The starting design was a 79-residue minibinder that laid its second and third helices against a STAS domain-containing protein from Rhodococcus. All structures and outcomes described here were computed, and no affinity was measured.

Target sequence: MTTVTQRKVTSLWVTRSDQPPLCRTSSGADFSTERISSALVRVAVAGELDMRNAPALCSYAGARLHTSSRVVLDLSDVDFFGSAGLTVFEELDTLARRRSSRWALVGGRAVNRLLRVLGEPVYAHATLDSAIHALRAPI

Starting binder sequence: MSKLEILLEEAKKLLEDFEKKKEKGEITFKSLYKTAREAYKILKEADESGIDDPELIEVLLKIFMENFENYKILEKENN

The two are predicted to dock like this:
Amino acid sequence: MTTVTQRKVTSLWVTRSDQPPLCRTSSGADFSTERISSALVRVAVAGELDMRNAPALCSYAGARLHTSSRVVLDLSDVDFFGSAGLTVFEELDTLARRRSSRWALVGGRAVNRLLRVLGEPVYAHATLDSAIHALRAPI
Amino acid sequence: MSKLEILLEEAKKLLEDFEKKKEKGEITFKSLYKTAREAYKILKEADESGIDDPELIEVLLKIFMENFENYKILEKENN
Repeated sequence: MTTVTQRKVTSLWVTRSDQPPLCRTSSGADFSTERISSALVRVAVAGELDMRNAPALCSYAGARLHTSSRVVLDLSDVDFFGSAGLTVFEELDTLARRRSSRWALVGGRAVNRLLRVLGEPVYAHATLDSAIHALRAPI
Repeated sequence: MSKLEILLEEAKKLLEDFEKKKEKGEITFKSLYKTAREAYKILKEADESGIDDPELIEVLLKIFMENFENYKILEKENN
């Protein structure tokens, strides 16, 4: 009798060439990637962004900025934005300066609420299309 | 008390409690997390109530900035 053993997937977030964008769950948030064009990807976050998961998002979004010259960080589905999330903006700014790459932010209710109090330290686009347009425009 | 007076009192208390913990060396990741969530709740309620008071904003700004600065310090110390 031949027994078929179900193979355990080593990661829920396995990706391959030409596959759908990678998704990752990290302590109250879900990260995903969508390719917009050859040089531009969208990194989207849903849920709560705070100190539980900001380091993971720094790594996740930073990796995409290394492999694509342009990244949209889309926080429009974020329901809570803690100040630890600002480290993500700082990291992306640092990487973009070092590599002559660019990133843009799509805001949302939770993110914009905090950004307003902070004096708008980062420009938050109201829509994905606005952010994409800004990233495709010449300097 | 008005909604603004309630929220302002809550924000000032939160800042005072944060500062006391900082002076005593009692800041932890858990306390920073709780402070950030409490400050956000105050901000959210103010926003939903149409309250745009400069004093409230100033207190909340101080909480968020100090919370963030202490998070970065603690993150560095634990790496």

On the binder's second helix, Leu32 and Tyr33 rested on target Met51, Arg37 formed salt bridges with target Glu48 and Asp50, and Tyr40 and Asp47 engaged target Arg113. On its third helix, Ile57, Leu61, Phe64 and Met65 covered a hydrophobic patch formed by target Leu114, Val117 and Leu118, while Phe68 and Tyr71 lay against the target helix beginning at Ser83. Each candidate was compared with the reference, the best design up to that point, and all substitutions were in the binder.

The first candidate carried F64L, in the third helix. Its predicted binding trailed that of the reference by a wide margin. Phenylalanine had reached target Leu114 and Val117, whereas leucine reached only Leu114. Binder Asp52 also lost its salt bridge to target Arg116, and binder Asn67 its hydrogen bond to target Ser83. The smaller side chain may have loosened the fit in this particular background.

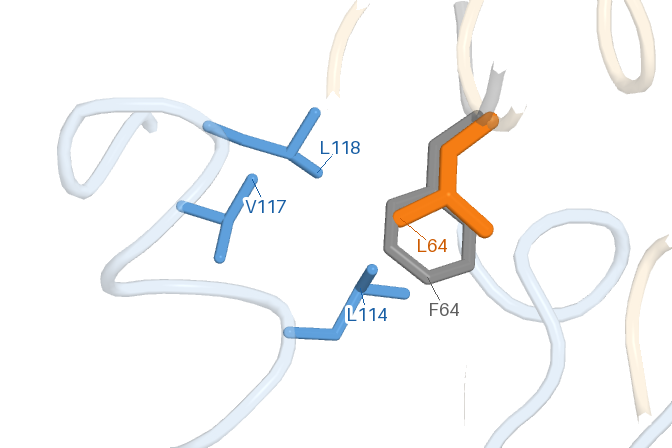
F64L beside target Leu114, Val117 and Leu118, with the old side chain gray, the new one orange and target residues blue. Dashes in these pictures mark polar contacts in a single prediction; the description keeps to bonds found in a majority of the models.

With A36E, in the second helix, the binder was predicted to associate more readily than the reference. Alanine had only grazed target Phe80. Glutamate lay against target Gly82 and Ser83 and hydrogen-bonded to Ser83, including its backbone. The first turn of a helix exposes amide groups that suit a carboxylate, which probably explained the gain even though the Asp52 and Asn67 contacts again disappeared. This candidate became the reference.

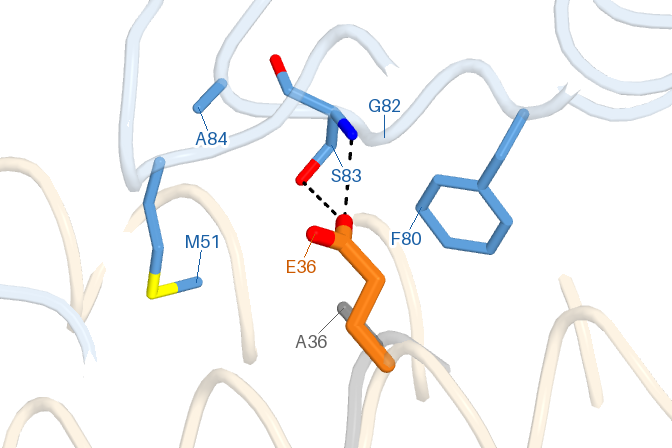
A36E with target Met51, Phe80, Gly82, Ser83 and Ala84.

The next candidate combined Y40G, D47E and F64I, which, per the model, probably raised affinity. Glycine gave up the tyrosine's contacts with target Ala110 and Arg113 and hardly met Phe80. Glu47 paired with target Arg109 and Arg113, where aspartate had paired with Arg113 and Arg116. Ile64 kept the contact with target Leu114, so an aromatic ring was dispensable here.

Binder Phe29 now reached target Met51, and binder Tyr33 hydrogen-bonded to target Arg52. Glu36 shifted to bond with the backbone of target Met51, Ser83 and Ala84, despite the nearby negative charge of Asp50. Removing the tyrosine may have let the helix settle, but no single substitution could be credited. All three were carried forward in the new reference.

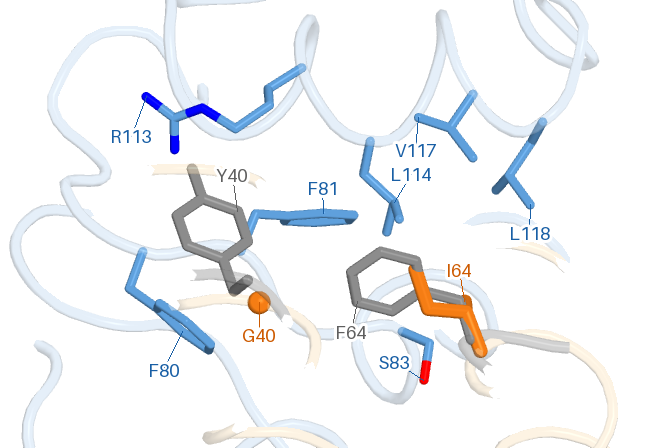
Y40G and F64I with target Phe80, Ser83, Arg113, Leu114 and Val117.

In terms of predicted binding, T35V left the binder on par with the reference. Neither side chain at this second-helix position made steady contact with the target. Binder Leu61 lost touch with target Leu118 at no apparent cost, and the reference stood.

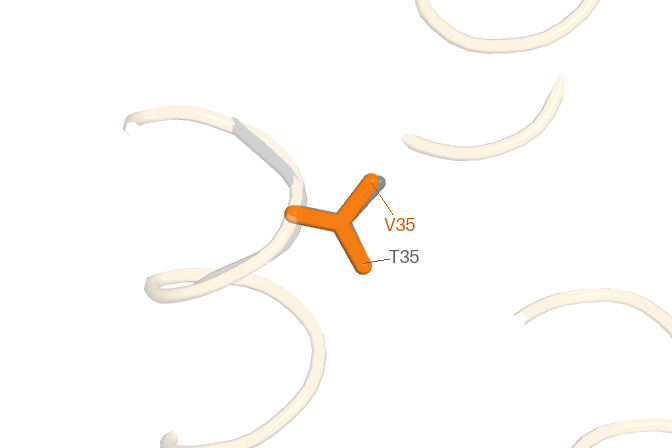
T35V, with no target residue close enough to be drawn.

Modelled binding by the I57T variant resembled that of the reference. Isoleucine had rested on target Val117, which the smaller, more polar threonine merely brushed. This contact on the third helix seemed to contribute little.

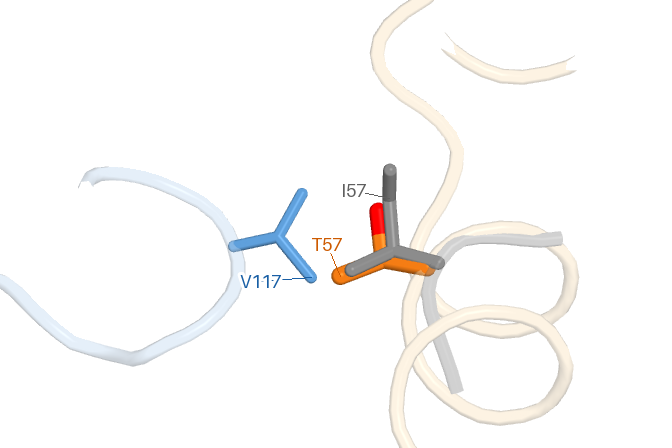
I57T beside target Val117.

A candidate bearing E47D, L61Y and I73K was predicted to associate far less readily than the reference. Asp47 kept both salt bridges, and position 73 remained away from the target. Tyr61 contacted target Arg113, Leu114 and Val117, where leucine had covered Val117 and Leu118. The pose shifted, pulling binder Phe29 and Leu32 off target Met51. The bulky ring was a plausible cause, although it was not tested alone.

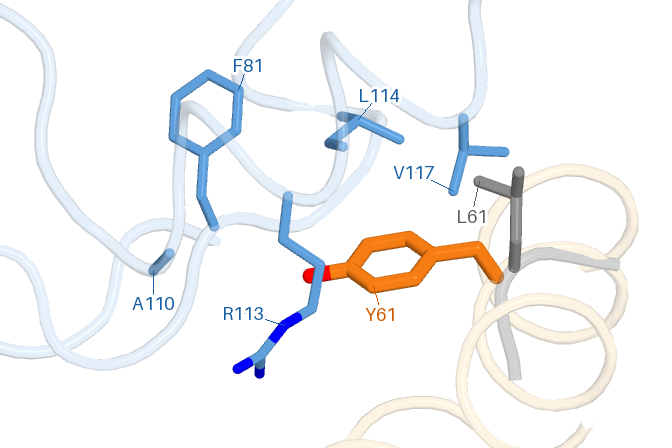
L61Y with target Arg113, Leu114 and Val117, the old binder laid onto the new pose.

According to the model, L32I, L43W and L61K together probably lowered affinity sharply. Ile32 still met target Met51. Trp43 hydrogen-bonded to the backbone of target Arg113 and reached Arg116, but lacked the leucine's contact with Leu114. Lys61 scarcely touched target Val117, and binder Ile57 lost that residue too. The combination appeared to cover the hydrophobic patch poorly.

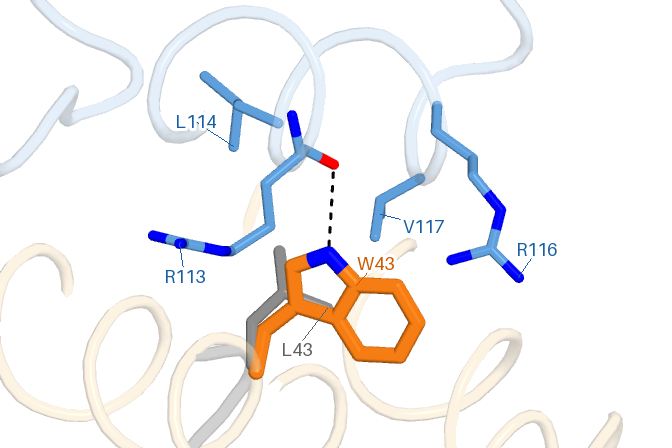
L43W with target Arg113, Leu114, Arg116 and Val117.

R37H, E47A and L61K presumably made a binder equal to the reference in predicted affinity. His37 replaced the salt bridges to target Glu48 and Asp50 with a hydrogen bond to Asp50, while avoiding the arginine's like-charge encounter with target Arg52. Ala47 still touched target Arg113 but formed no salt bridge, and Lys61 only skimmed the patch. These ion pairs thus looked dispensable, and L61K alone seemed unlikely to explain the preceding loss. The reference was kept.

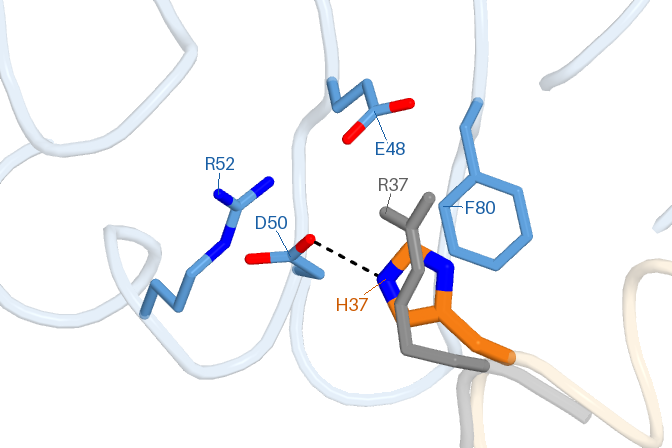
R37H with target Glu48, Asp50, Arg52 and Phe80.

Predicted binding by the variant with E36R, I64T and F68I fell far below that of the reference. No reliable pose emerged, so its contacts could not be read. Arginine cannot accept hydrogen bonds from backbone amides as glutamate can, and the other two substitutions reduced hydrophobic bulk facing target Leu114 and Leu86. Any of these might have contributed.

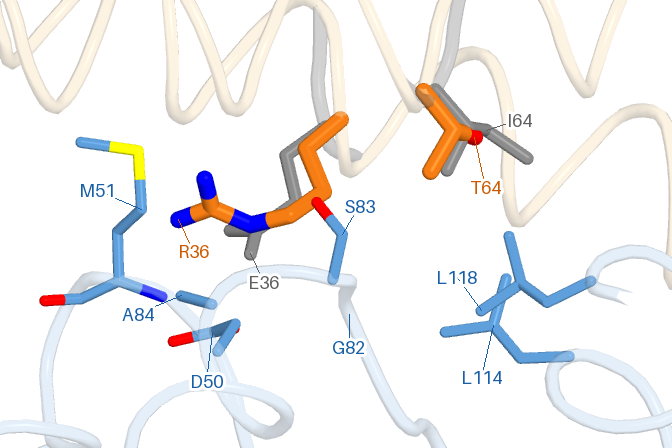
E36R and I64T laid onto the earlier pose, with target Met51, Ser83, Ala84 and Leu114.

The E36F variant was expected to associate much less readily than the reference. The model again could not place the binder with confidence. This single substitution isolated position 36, suggesting that a large nonpolar ring could not stand in for a carboxylate at the target's exposed backbone.

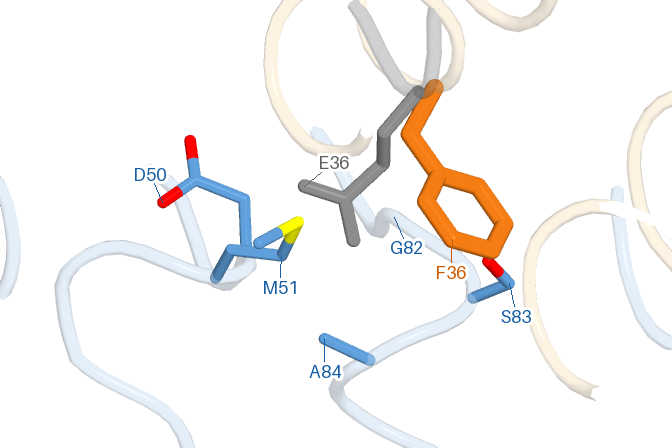
E36F laid onto the earlier pose, with target Asp50, Met51, Gly82, Ser83 and Ala84.

Per the model, E36D, L61K and E75K together probably did little to affinity. The shorter Asp36 lost the bonds to target Met51 and Ala84 but still hydrogen-bonded to Ser83, including its backbone. Lys61 lay against target Val117, and Lys75 gave up a glancing contact with target Pro55. Retaining a carboxylate at position 36 apparently sufficed, though the reference was not displaced.

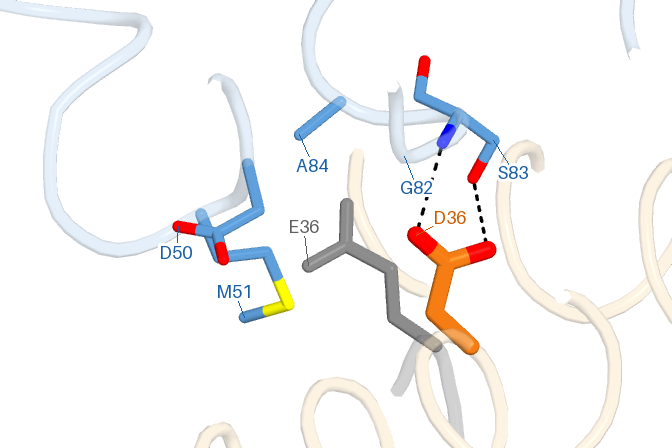
E36D with target Asp50, Met51, Gly82, Ser83 and Ala84.

As for predicted binding, K3L left the binder level with the reference. This first-helix position made no lasting contact with the target as either lysine or leucine.

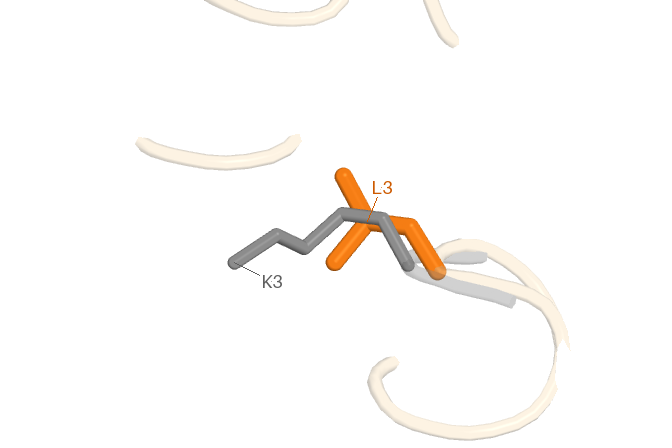
K3L, with no target residue near enough to appear.

Computed binding by the variant with E36A, L43I and M65L lagged far behind that of the reference. No dependable pose was found. Ile43 and Leu65 were conservative changes facing the hydrophobic patch, so the missing carboxylate was the likeliest cause. The starting design had docked with Ala36, however, which suggested that any dependence on the acid arose with the later substitutions, perhaps the removal of Tyr40.

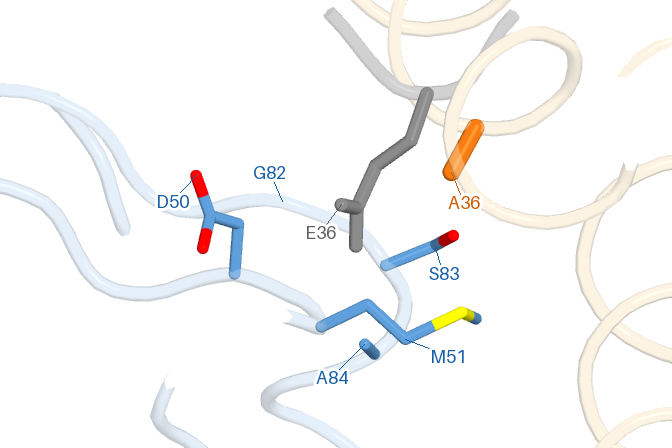
E36A laid onto the earlier pose, with target Met51, Gly82, Ser83 and Ala84.

The Y71W variant was predicted to associate about as readily as the reference. Tryptophan kept the tyrosine's contacts with target Met51, Ala84 and Thr87 and added Pro55. This end of the third helix evidently had room for a larger ring but gained nothing clear from it.

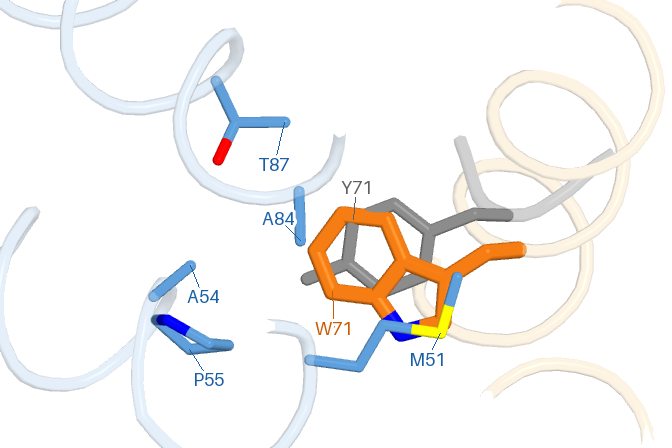
Y71W with target Met51, Ala54, Pro55, Ala84 and Thr87.

In the model, K41Q, I64F and F68L probably left affinity unaltered. Position 41 only grazed target Phe80 before and after. Leu68 retained target Leu86 but relinquished Ser83, Ala84 and Thr87, while Phe64 added Ser83 and Val117 to its contact with Leu114. Greater bulk at one position may have offset the loss a helical turn away. The reference remained in place.

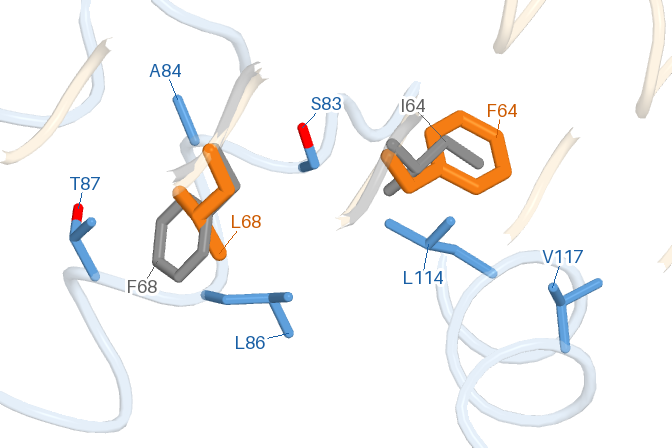
F68L and I64F with target Ser83, Leu86, Thr87, Leu114 and Val117, the old binder laid onto the new pose.

For predicted binding, E36S, M65L and F68E made the binder markedly inferior to the reference. Leu65 still met target Leu118, but Ser36 made none of the glutamate's backbone hydrogen bonds. Glu68 lost target Leu86 and only brushed the rest of the phenylalanine's site, and binder Tyr71 came away from target Ala84 and Thr87. Both polar and hydrophobic contacts around the Ser83 helix had thinned, and their effects could not be separated.

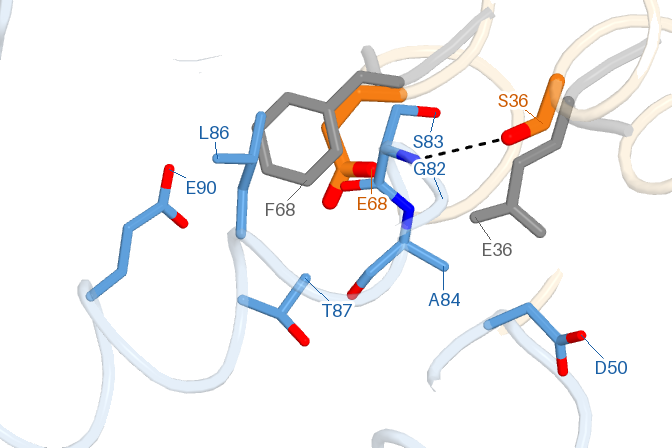
E36S and F68E with target Gly82, Ser83, Ala84, Leu86, Thr87 and Glu90.

Predicted binding by the E47H variant matched that of the reference. Histidine stayed against target Arg113 but formed neither of the glutamate's salt bridges. As with alanine earlier, the charge seemed optional, perhaps because water competes well for exposed ion pairs.

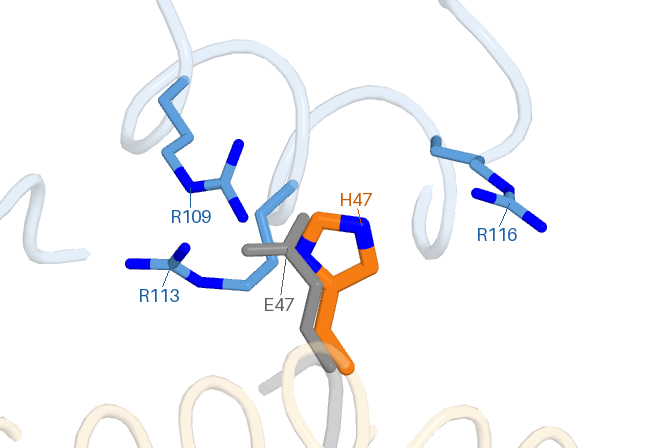
E47H with target Arg109, Arg113 and Arg116.

The L32V variant was expected to associate as readily as the reference. Valine preserved the leucine's contact with target Met51, so a smaller hydrophobic side chain appeared adequate on this part of the second helix.

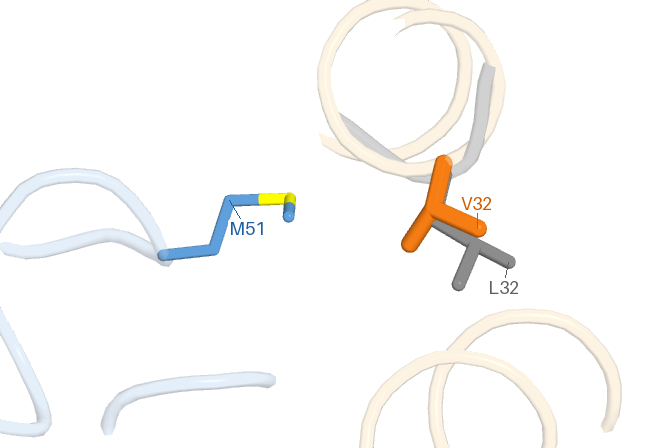
L32V beside target Met51.

The best design overall therefore carried A36E, Y40G, D47E and F64I. Its interface was modelled with confidence, and its predicted binding far exceeded that of the starting design.

Final binder sequence: MSKLEILLEEAKKLLEDFEKKKEKGEITFKSLYKTEREAGKILKEAEESGIDDPELIEVLLKIIMENFENYKILEKENN

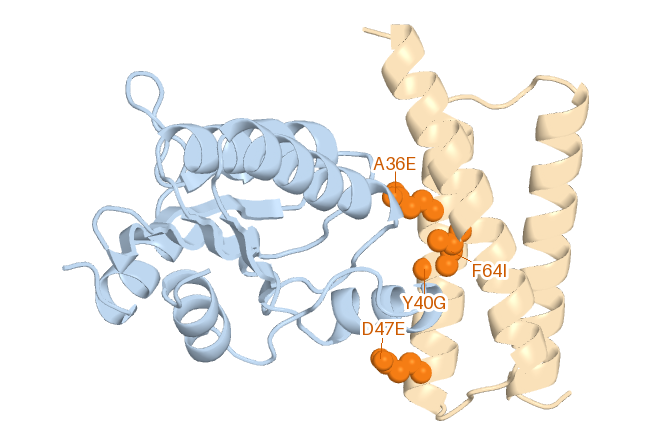
The whole final complex, with the target pale blue, the binder pale orange and the side chains that differ from the start as orange spheres.

Above all, the predictions favored a carboxylate at binder position 36, directed at the target backbone around Ser83. Glutamate served and aspartate was tolerated, whereas every candidate that removed the acid fared much worse. Around this anchor, they favored hydrophobic side chains at binder positions 32, 33 and 71 against target Met51, at 68 against Leu86 and Thr87, and at 43, 64 and 65 against the patch of Leu114, Val117 and Leu118. Glycine at 40 belonged to the best design, although its own contribution was never isolated.

The salt bridges from binder positions 37 and 47 appeared negotiable, as did close packing at 57 and 61. Leucine at 64 was disfavored in the starting background. Large aromatics at 43 or 61 and an acid at 68 also seemed best avoided, with the caution that each was seen only alongside other substitutions.